# Design review of a minibinder against HPr

This site on HPr, the phosphocarrier protein of the phosphotransferase system in Bacillota, mixes exposed hydrophobic side chains with positive charges and polar amides. A binder has to cover the nonpolar surface while giving partners to the polar groups it takes out of water.

Target sequence: MVAKKVMLNNREGLHVRPAGLFSNEMQKFLSDVWVCHKEAAVSGKSIMNLIAAGIQCGDEVEIRCSGPDEEEALSRAVELIESGLGEAGGGRV

Starting 76-residue binder: SFPLRYLMRLIREGREDEFYKLDREELKRLGLIVIGEVSPRKGEVFAKAVEEAPPEDLDWLIGDLIMFIKEVMKSQ

Predicted starting complex, target first:
Amino acid sequence: MVAKKVMLNNREGLHVRPAGLFSNEMQKFLSDVWVCHKEAAVSGKSIMNLIAAGIQCGDEVEIRCSGPDEEEALSRAVELIESGLGEAGGGRV
Amino acid sequence: SFPLRYLMRLIREGREDEFYKLDREELKRLGLIVIGEVSPRKGEVFAKAVEEAPPEDLDWLIGDLIMFIKEVMKSQ
């Protein structure tokens, strides 16, 4: 298992568009992908569960990946979040 | 429930493409019923997501519903 903390900067939080982009990219990996927030862990491959986690702009989350491609999955997950999950100006400089 | 059993049958018969014919109101209603049977809170989260989604995102929510039903099928 590998893990990294990253800040979500999407102004409307992890809503349908960014949750959908994230989850669909993570489904390409064999590894389990977990998004950990406020002591809860949700599957990073489920839009509904990502939205239900209530992650808002400025929240720090821990991404945990476990499986044969865990390092690649973690690297991609962090890259997606830091790039703004398809939303220009996702609150980062 | 009948909605859950019907949708399971579509999946078993390889007819998942019919899920993508659901309009917003049908997706919202069926998702609320089907997901809500397992978790009322998650059913409400799904229904709100369907209501708020732009049209181009509805296919992602349909896919999420299919995954949910497949997980239920694994537990049976």

The starting binder mainly uses its fourth and fifth helices to span the target from Arg17 to the patch formed by Ile47, Met48, Ile51 and Ala52. All structures and outcomes here are computed rather than measured, and real binding may differ. Each variant is built on the baseline, the best design so far, and compared with it.

1. For this binder, Phe68Thr is predicted to hinder binding. Phe68, on the fifth helix, rests against target Met48, a favorable pairing of aromatic ring and thioether. The small, polar threonine probably cannot replace that cover, though the variant's placement is too uncertain to assign contacts.

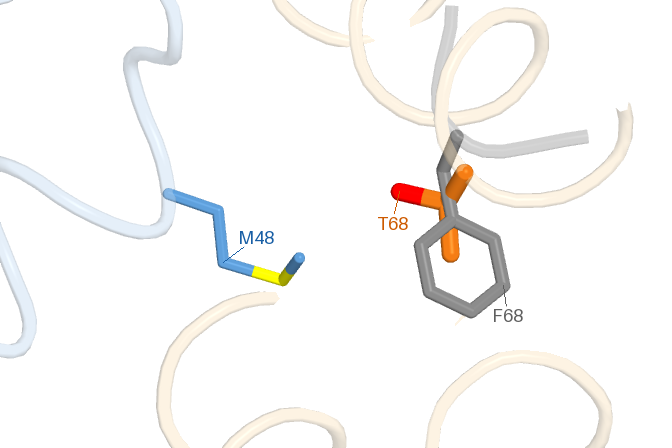
Phe68Thr beside target Met48, with the old side chain gray, the new one orange and the target residue blue. These views use one predicted model apiece and draw its polar contacts as dashes; some don't hold up in repeat predictions, and the text doesn't count them.

2. Relative to the baseline, Pro54Tyr improves predicted binding. The proline, in a binder loop, only grazes target Arg17, whereas tyrosine lies against it. The gain plausibly comes from the broad surface that an aromatic ring offers to arginine. Tyr54 is carried forward.

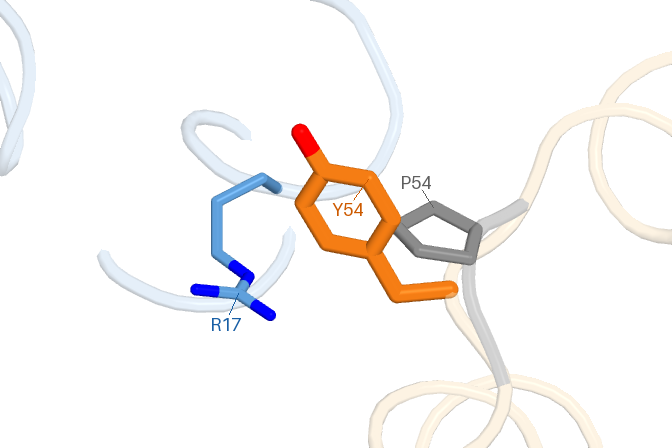
Pro54Tyr and target Arg17.

3. With Val45Ser, the binder is expected to be far looser than the baseline. Val45, on the fourth helix, fits against target Ile51 and Ala52, while serine holds no lasting contact. A smaller side chain bearing a hydroxyl seems poorly suited to this nonpolar patch.

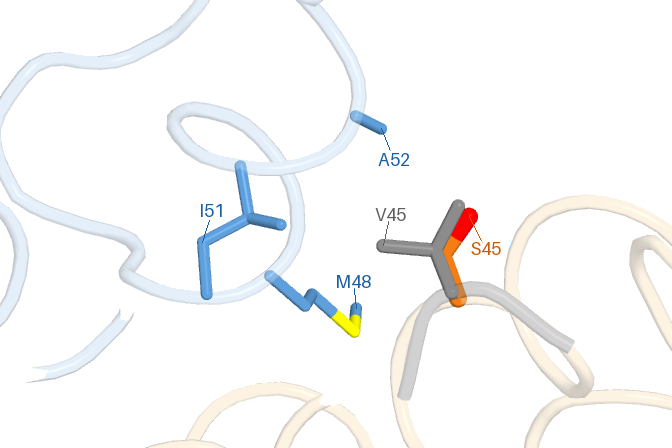
Val45Ser with target Met48, Ile51 and Ala52.

4. Lys42Leu helps binding in the model. This fourth-helix position trades a hydrogen bond to target Asn49 for packing against both Met48 and Asn49, and binder Asp64 also gains packing against Met48. Hydrophobic cover appears to be worth more here than the polar link. Leu42 joins the baseline.

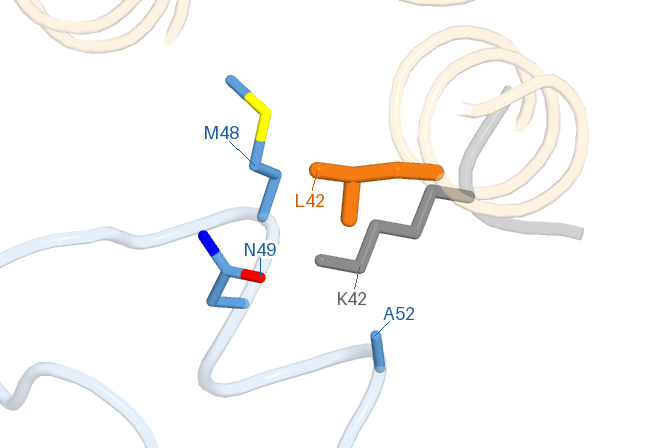
Lys42Leu with target Met48, Asn49 and Ala52.

5. Arg41Glu does essentially nothing to predicted binding. On the fourth helix, Arg41 hydrogen-bonds to the backbone of target Ala52 in the starting model but only brushes that residue in the current baseline. Glutamate makes no persistent contact. Tolerance of a charge reversal suggests a peripheral position, and Arg41 stays.

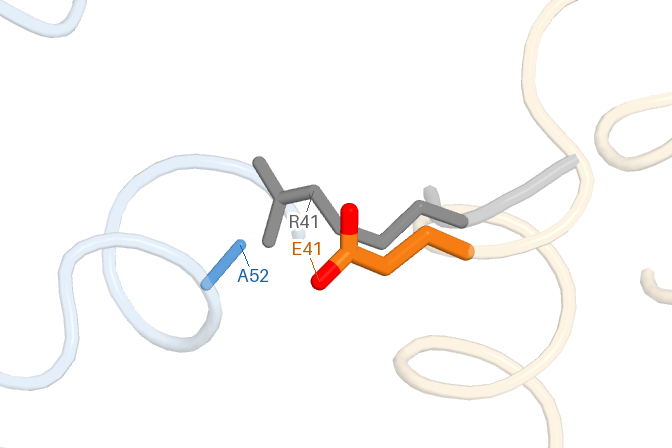
Arg41Glu and target Ala52.

6. With Ile35Val and Gly63Lys together, the binder is predicted to be tighter than the baseline. On the third helix, valine keeps isoleucine's contact with target Met48. On the fifth, lysine adds hydrogen bonds to target Asn24 and Gln27, where glycine had no stable contact. Binder Asp64 meanwhile loses its packing against Met48. The new bonds to the amides are a plausible source of the gain, but neither substitution is tested alone. Both are carried forward.

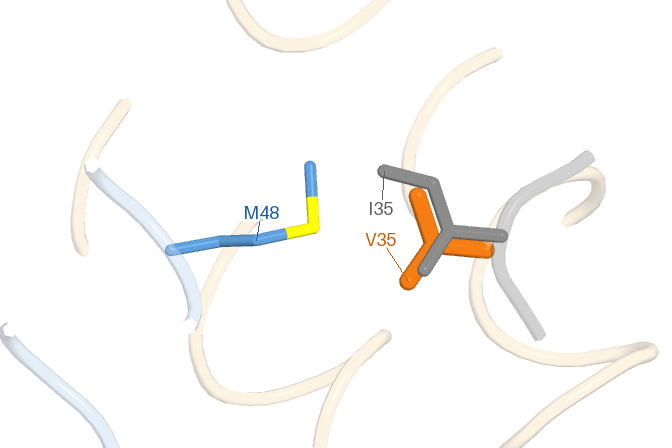
Ile35Val and target Met48.

7. Asp57Lys is predicted to hinder binding severely. Asp57, on the fifth helix, lies against target Arg17 and forms a salt bridge with it. The variant cannot be placed reliably, so repulsion between lysine and arginine is an inference from the baseline structure.

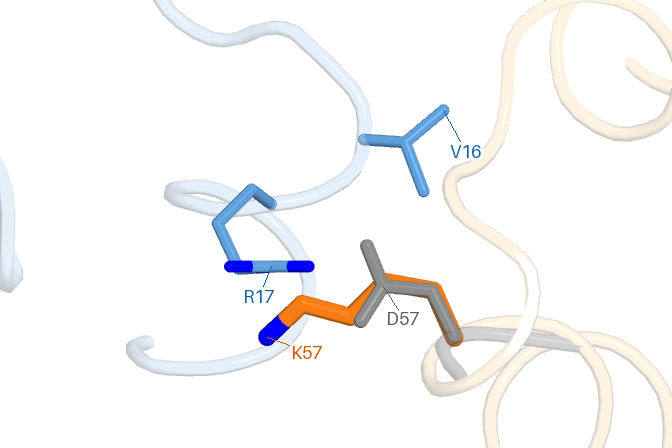
Asp57Lys laid onto the earlier design's pose, with target Val16 and Arg17.

8. Ile62Val leaves computed binding about where it was. Neither side chain at this fifth-helix position engages the target consistently, which probably explains why removing one carbon matters so little. The baseline keeps Ile62.

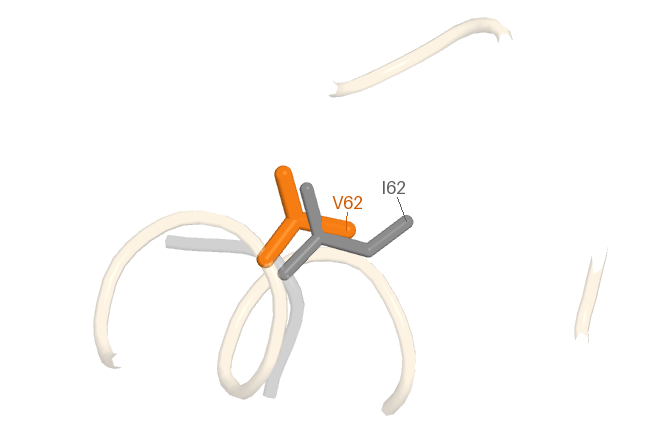
Ile62Val, with no target residue near enough to draw.

9. Combining Ala49Val and Met67Val gives a binder expected to be much looser. On the fourth helix, Val49 presses against target Val16 and Ile51, which alanine hardly reaches. On the fifth, Val67 retains little of methionine's packing against target Gln27 and Lys45. Binder Tyr54 also loses its packing against target Arg17. Added bulk at 49 might shift the binder, or a β-branched residue might fit poorly at 67, but this variant cannot separate the two.

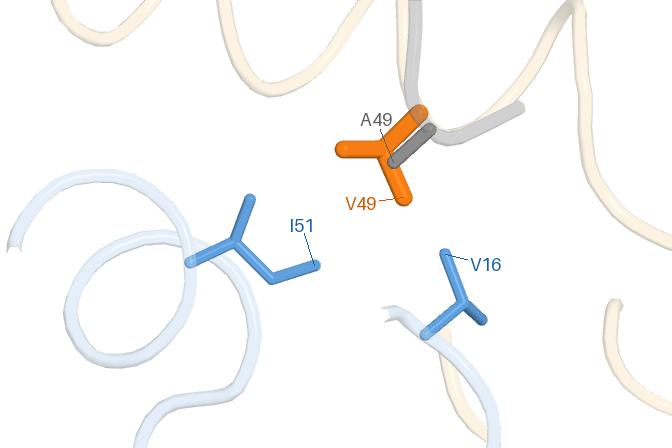
Ala49Val with target Val16 and Ile51.

10. Together, Val45Arg and Phe68Tyr greatly hinder modelled binding. Arg45 keeps contact with target Ala52 but loses Ile51, while Tyr68 still meets target Met48. Binder Asp64 and Leu65 gain packing against Met48, and binder Leu42 loses it against target Asn49. A need for a nonpolar residue at 45 would fit both this variant and Val45Ser, although the tyrosine hydroxyl may also carry a cost.

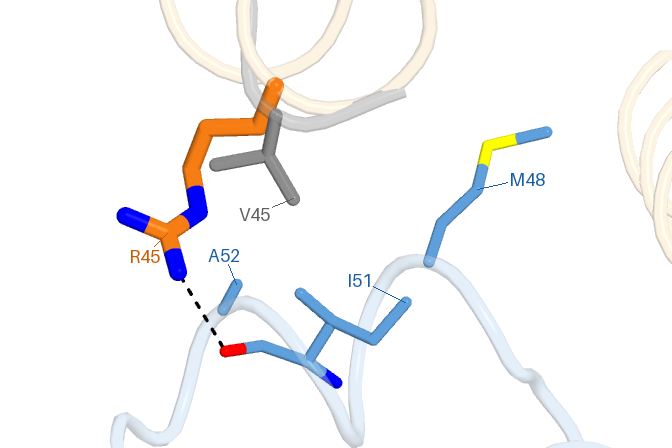
Val45Arg with target Met48, Ile51 and Ala52.

11. Met67Asp has essentially no effect on predicted binding. Packing against target Gln27 and Lys45 gives way to a hydrogen bond with Gln27, apparently an even exchange at this polar spot. Methionine thus seems dispensable, though it remains in the baseline.

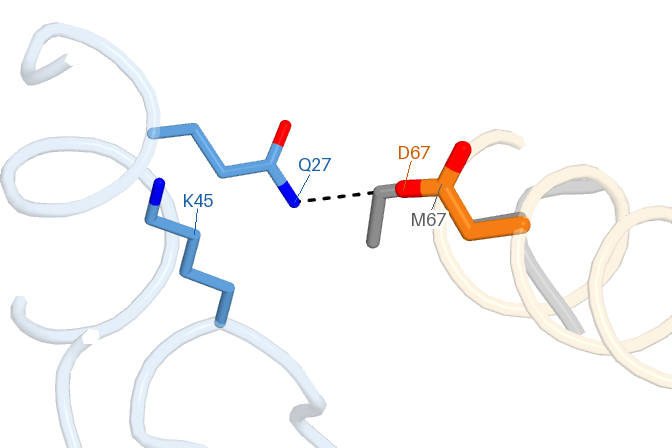
Met67Asp with target Gln27 and Lys45.

12. With Lys63Asn, expected affinity is on par with the baseline. Asparagine keeps the hydrogen bond to target Gln27 and gives up the one to Asn24. This suggests that neither the second bond nor the positive charge is required. Lys63 is retained.

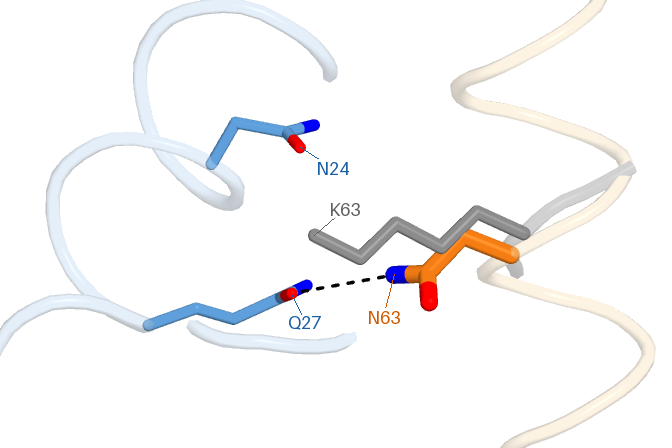
Lys63Asn with target Asn24 and Gln27.

13. For this binder, Phe68Leu is predicted to hinder binding. Leucine still touches target Met48, and binder Trp60 and Asp64 gain packing against target Ile47 and Met48 respectively, so the contacts alone do not explain the decline. Taken with Phe68Thr, it suggests that the ring's size or aromatic character matters.

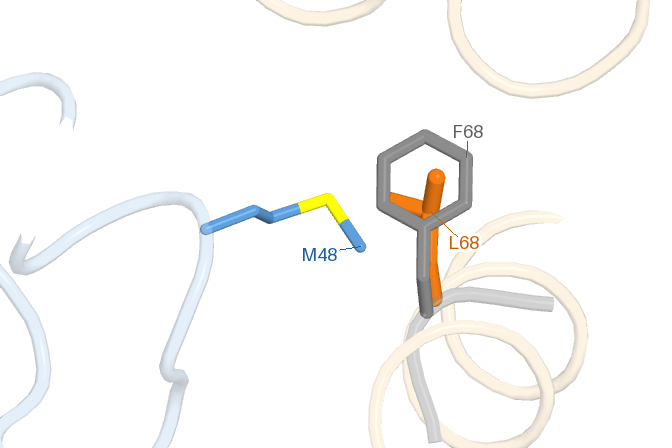
Phe68Leu and target Met48.

14. Leu42Gln sharply reduces computed binding. Leucine sits snugly against target Met48 and Asn49, whereas glutamine only skims them. With lysine also faring worse than leucine, the position appears to favor a hydrophobic side chain.

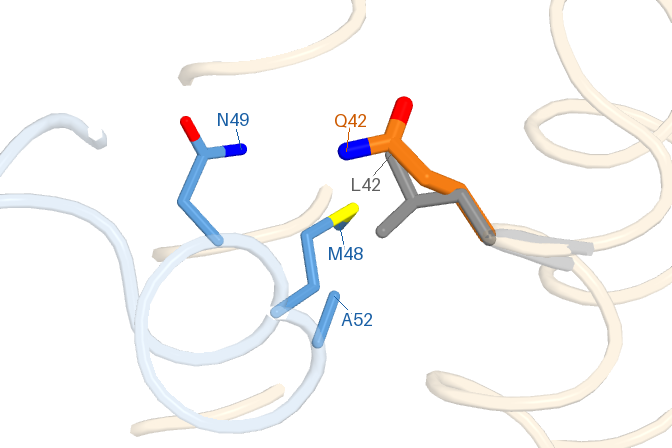
Leu42Gln with target Met48, Asn49 and Ala52.

15. With Glu56Thr and Trp60Ile, both on the fifth helix, the binder is modelled as far looser. Threonine loses the salt bridge to target Arg17. Tryptophan spreads across target Arg17, Gly20 and Leu21, while isoleucine makes only glancing contact with Gly20 and Ile47. Binder Asp57 also loses packing against Arg17, although Asp64 gains it against target Met48. A broad ring probably suits the space that glycine leaves open, but either substitution could account for the loss.

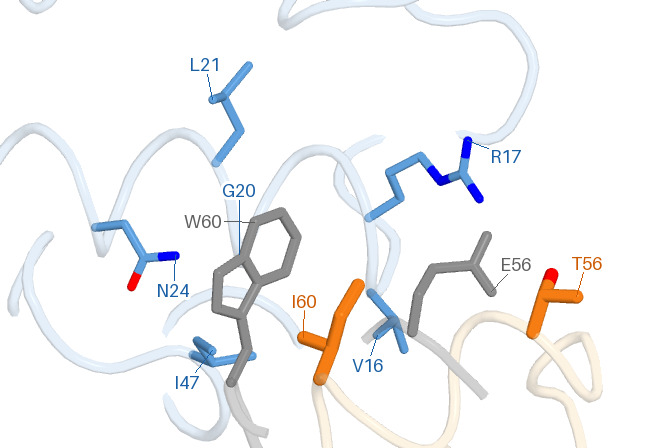
Trp60Ile and Glu56Thr with target Val16, Arg17, Gly20, Leu21, Asn24 and Ile47.

16. The pair Glu56Lys and Asp57Asn strongly hinders predicted binding. Both salt bridges to target Arg17 disappear: Lys56 finds no regular partner, and Asn57 scarcely reaches the arginine. The individual costs are unresolved, but together with Asp57Lys the result argues for negative charge here.

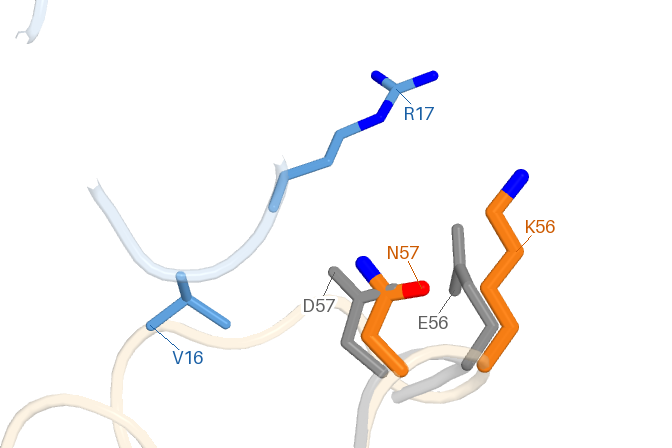
Asp57Asn and Glu56Lys with target Val16 and Arg17.

17. Relative to the baseline, Asp64Lys greatly reduces expected binding. Asp64, on the fifth helix, hydrogen-bonds to the backbone of target Ile47 and Met48 and rests against Ile47. These residues begin a helix, where free backbone NH groups typically welcome a carboxylate. Lysine cannot accept such bonds, which is a likely cause, although the model gives no dependable arrangement for this variant.

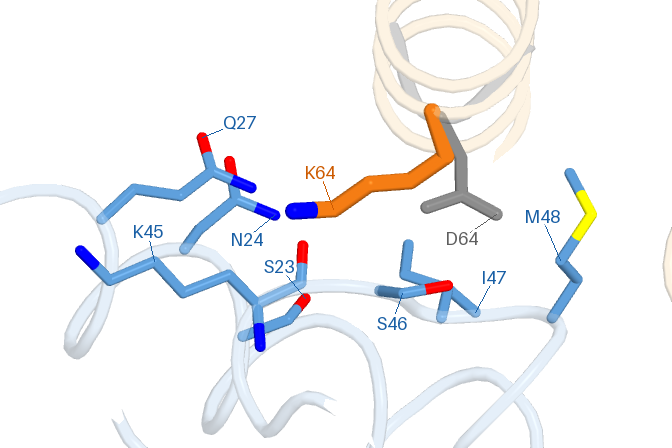
Asp64Lys laid onto the earlier design's pose, with target residues including Lys45, Ser46, Ile47 and Met48.

The best design overall is variant 6, which carries Ile35Val, Lys42Leu, Pro54Tyr and Gly63Lys. It is predicted to bind far better than the starting design, and its interface is modelled with confidence.

Final sequence: SFPLRYLMRLIREGREDEFYKLDREELKRLGLIVVGEVSPRLGEVFAKAVEEAYPEDLDWLIKDLIMFIKEVMKSQ

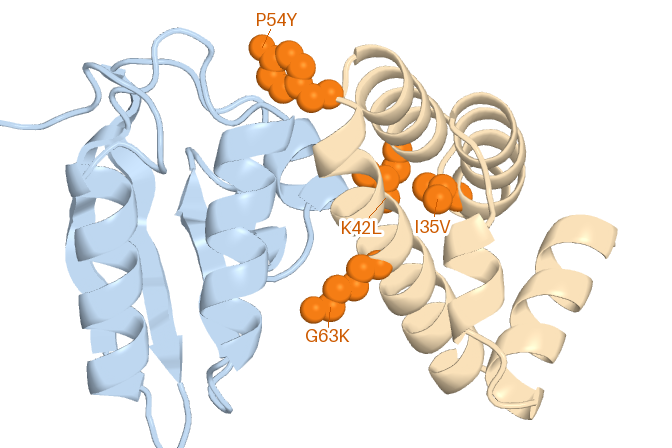
The final complex, with the target pale blue, the binder pale orange and side chains that differ from the start as orange spheres.

The predictions favor a binder that surrounds target Arg17 with acids and aromatic rings. Binder Glu56 and Asp57 supply the salt bridges, while Tyr54 and Trp60 supply the packing, though the evidence for 56 and 60 comes only from paired substitutions. They also favor a carboxylate at binder position 64, facing the backbone of target Ile47 and Met48. Lysine at 57 or 64 carries a large predicted cost.

Around target Met48, Ile51 and Ala52, the predictions favor nonpolar cover: leucine at binder position 42, valine at 45 and phenylalanine at 68, with Val35 alongside. They disfavor polar or charged residues at 42 and 45, smaller side chains at 68, and the combination of valines at 49 and 67. There is more freedom near target Gln27, where lysine or asparagine serves at binder position 63 and methionine or aspartate at 67. Binder positions 41 and 62 each tolerate the one substitution tried.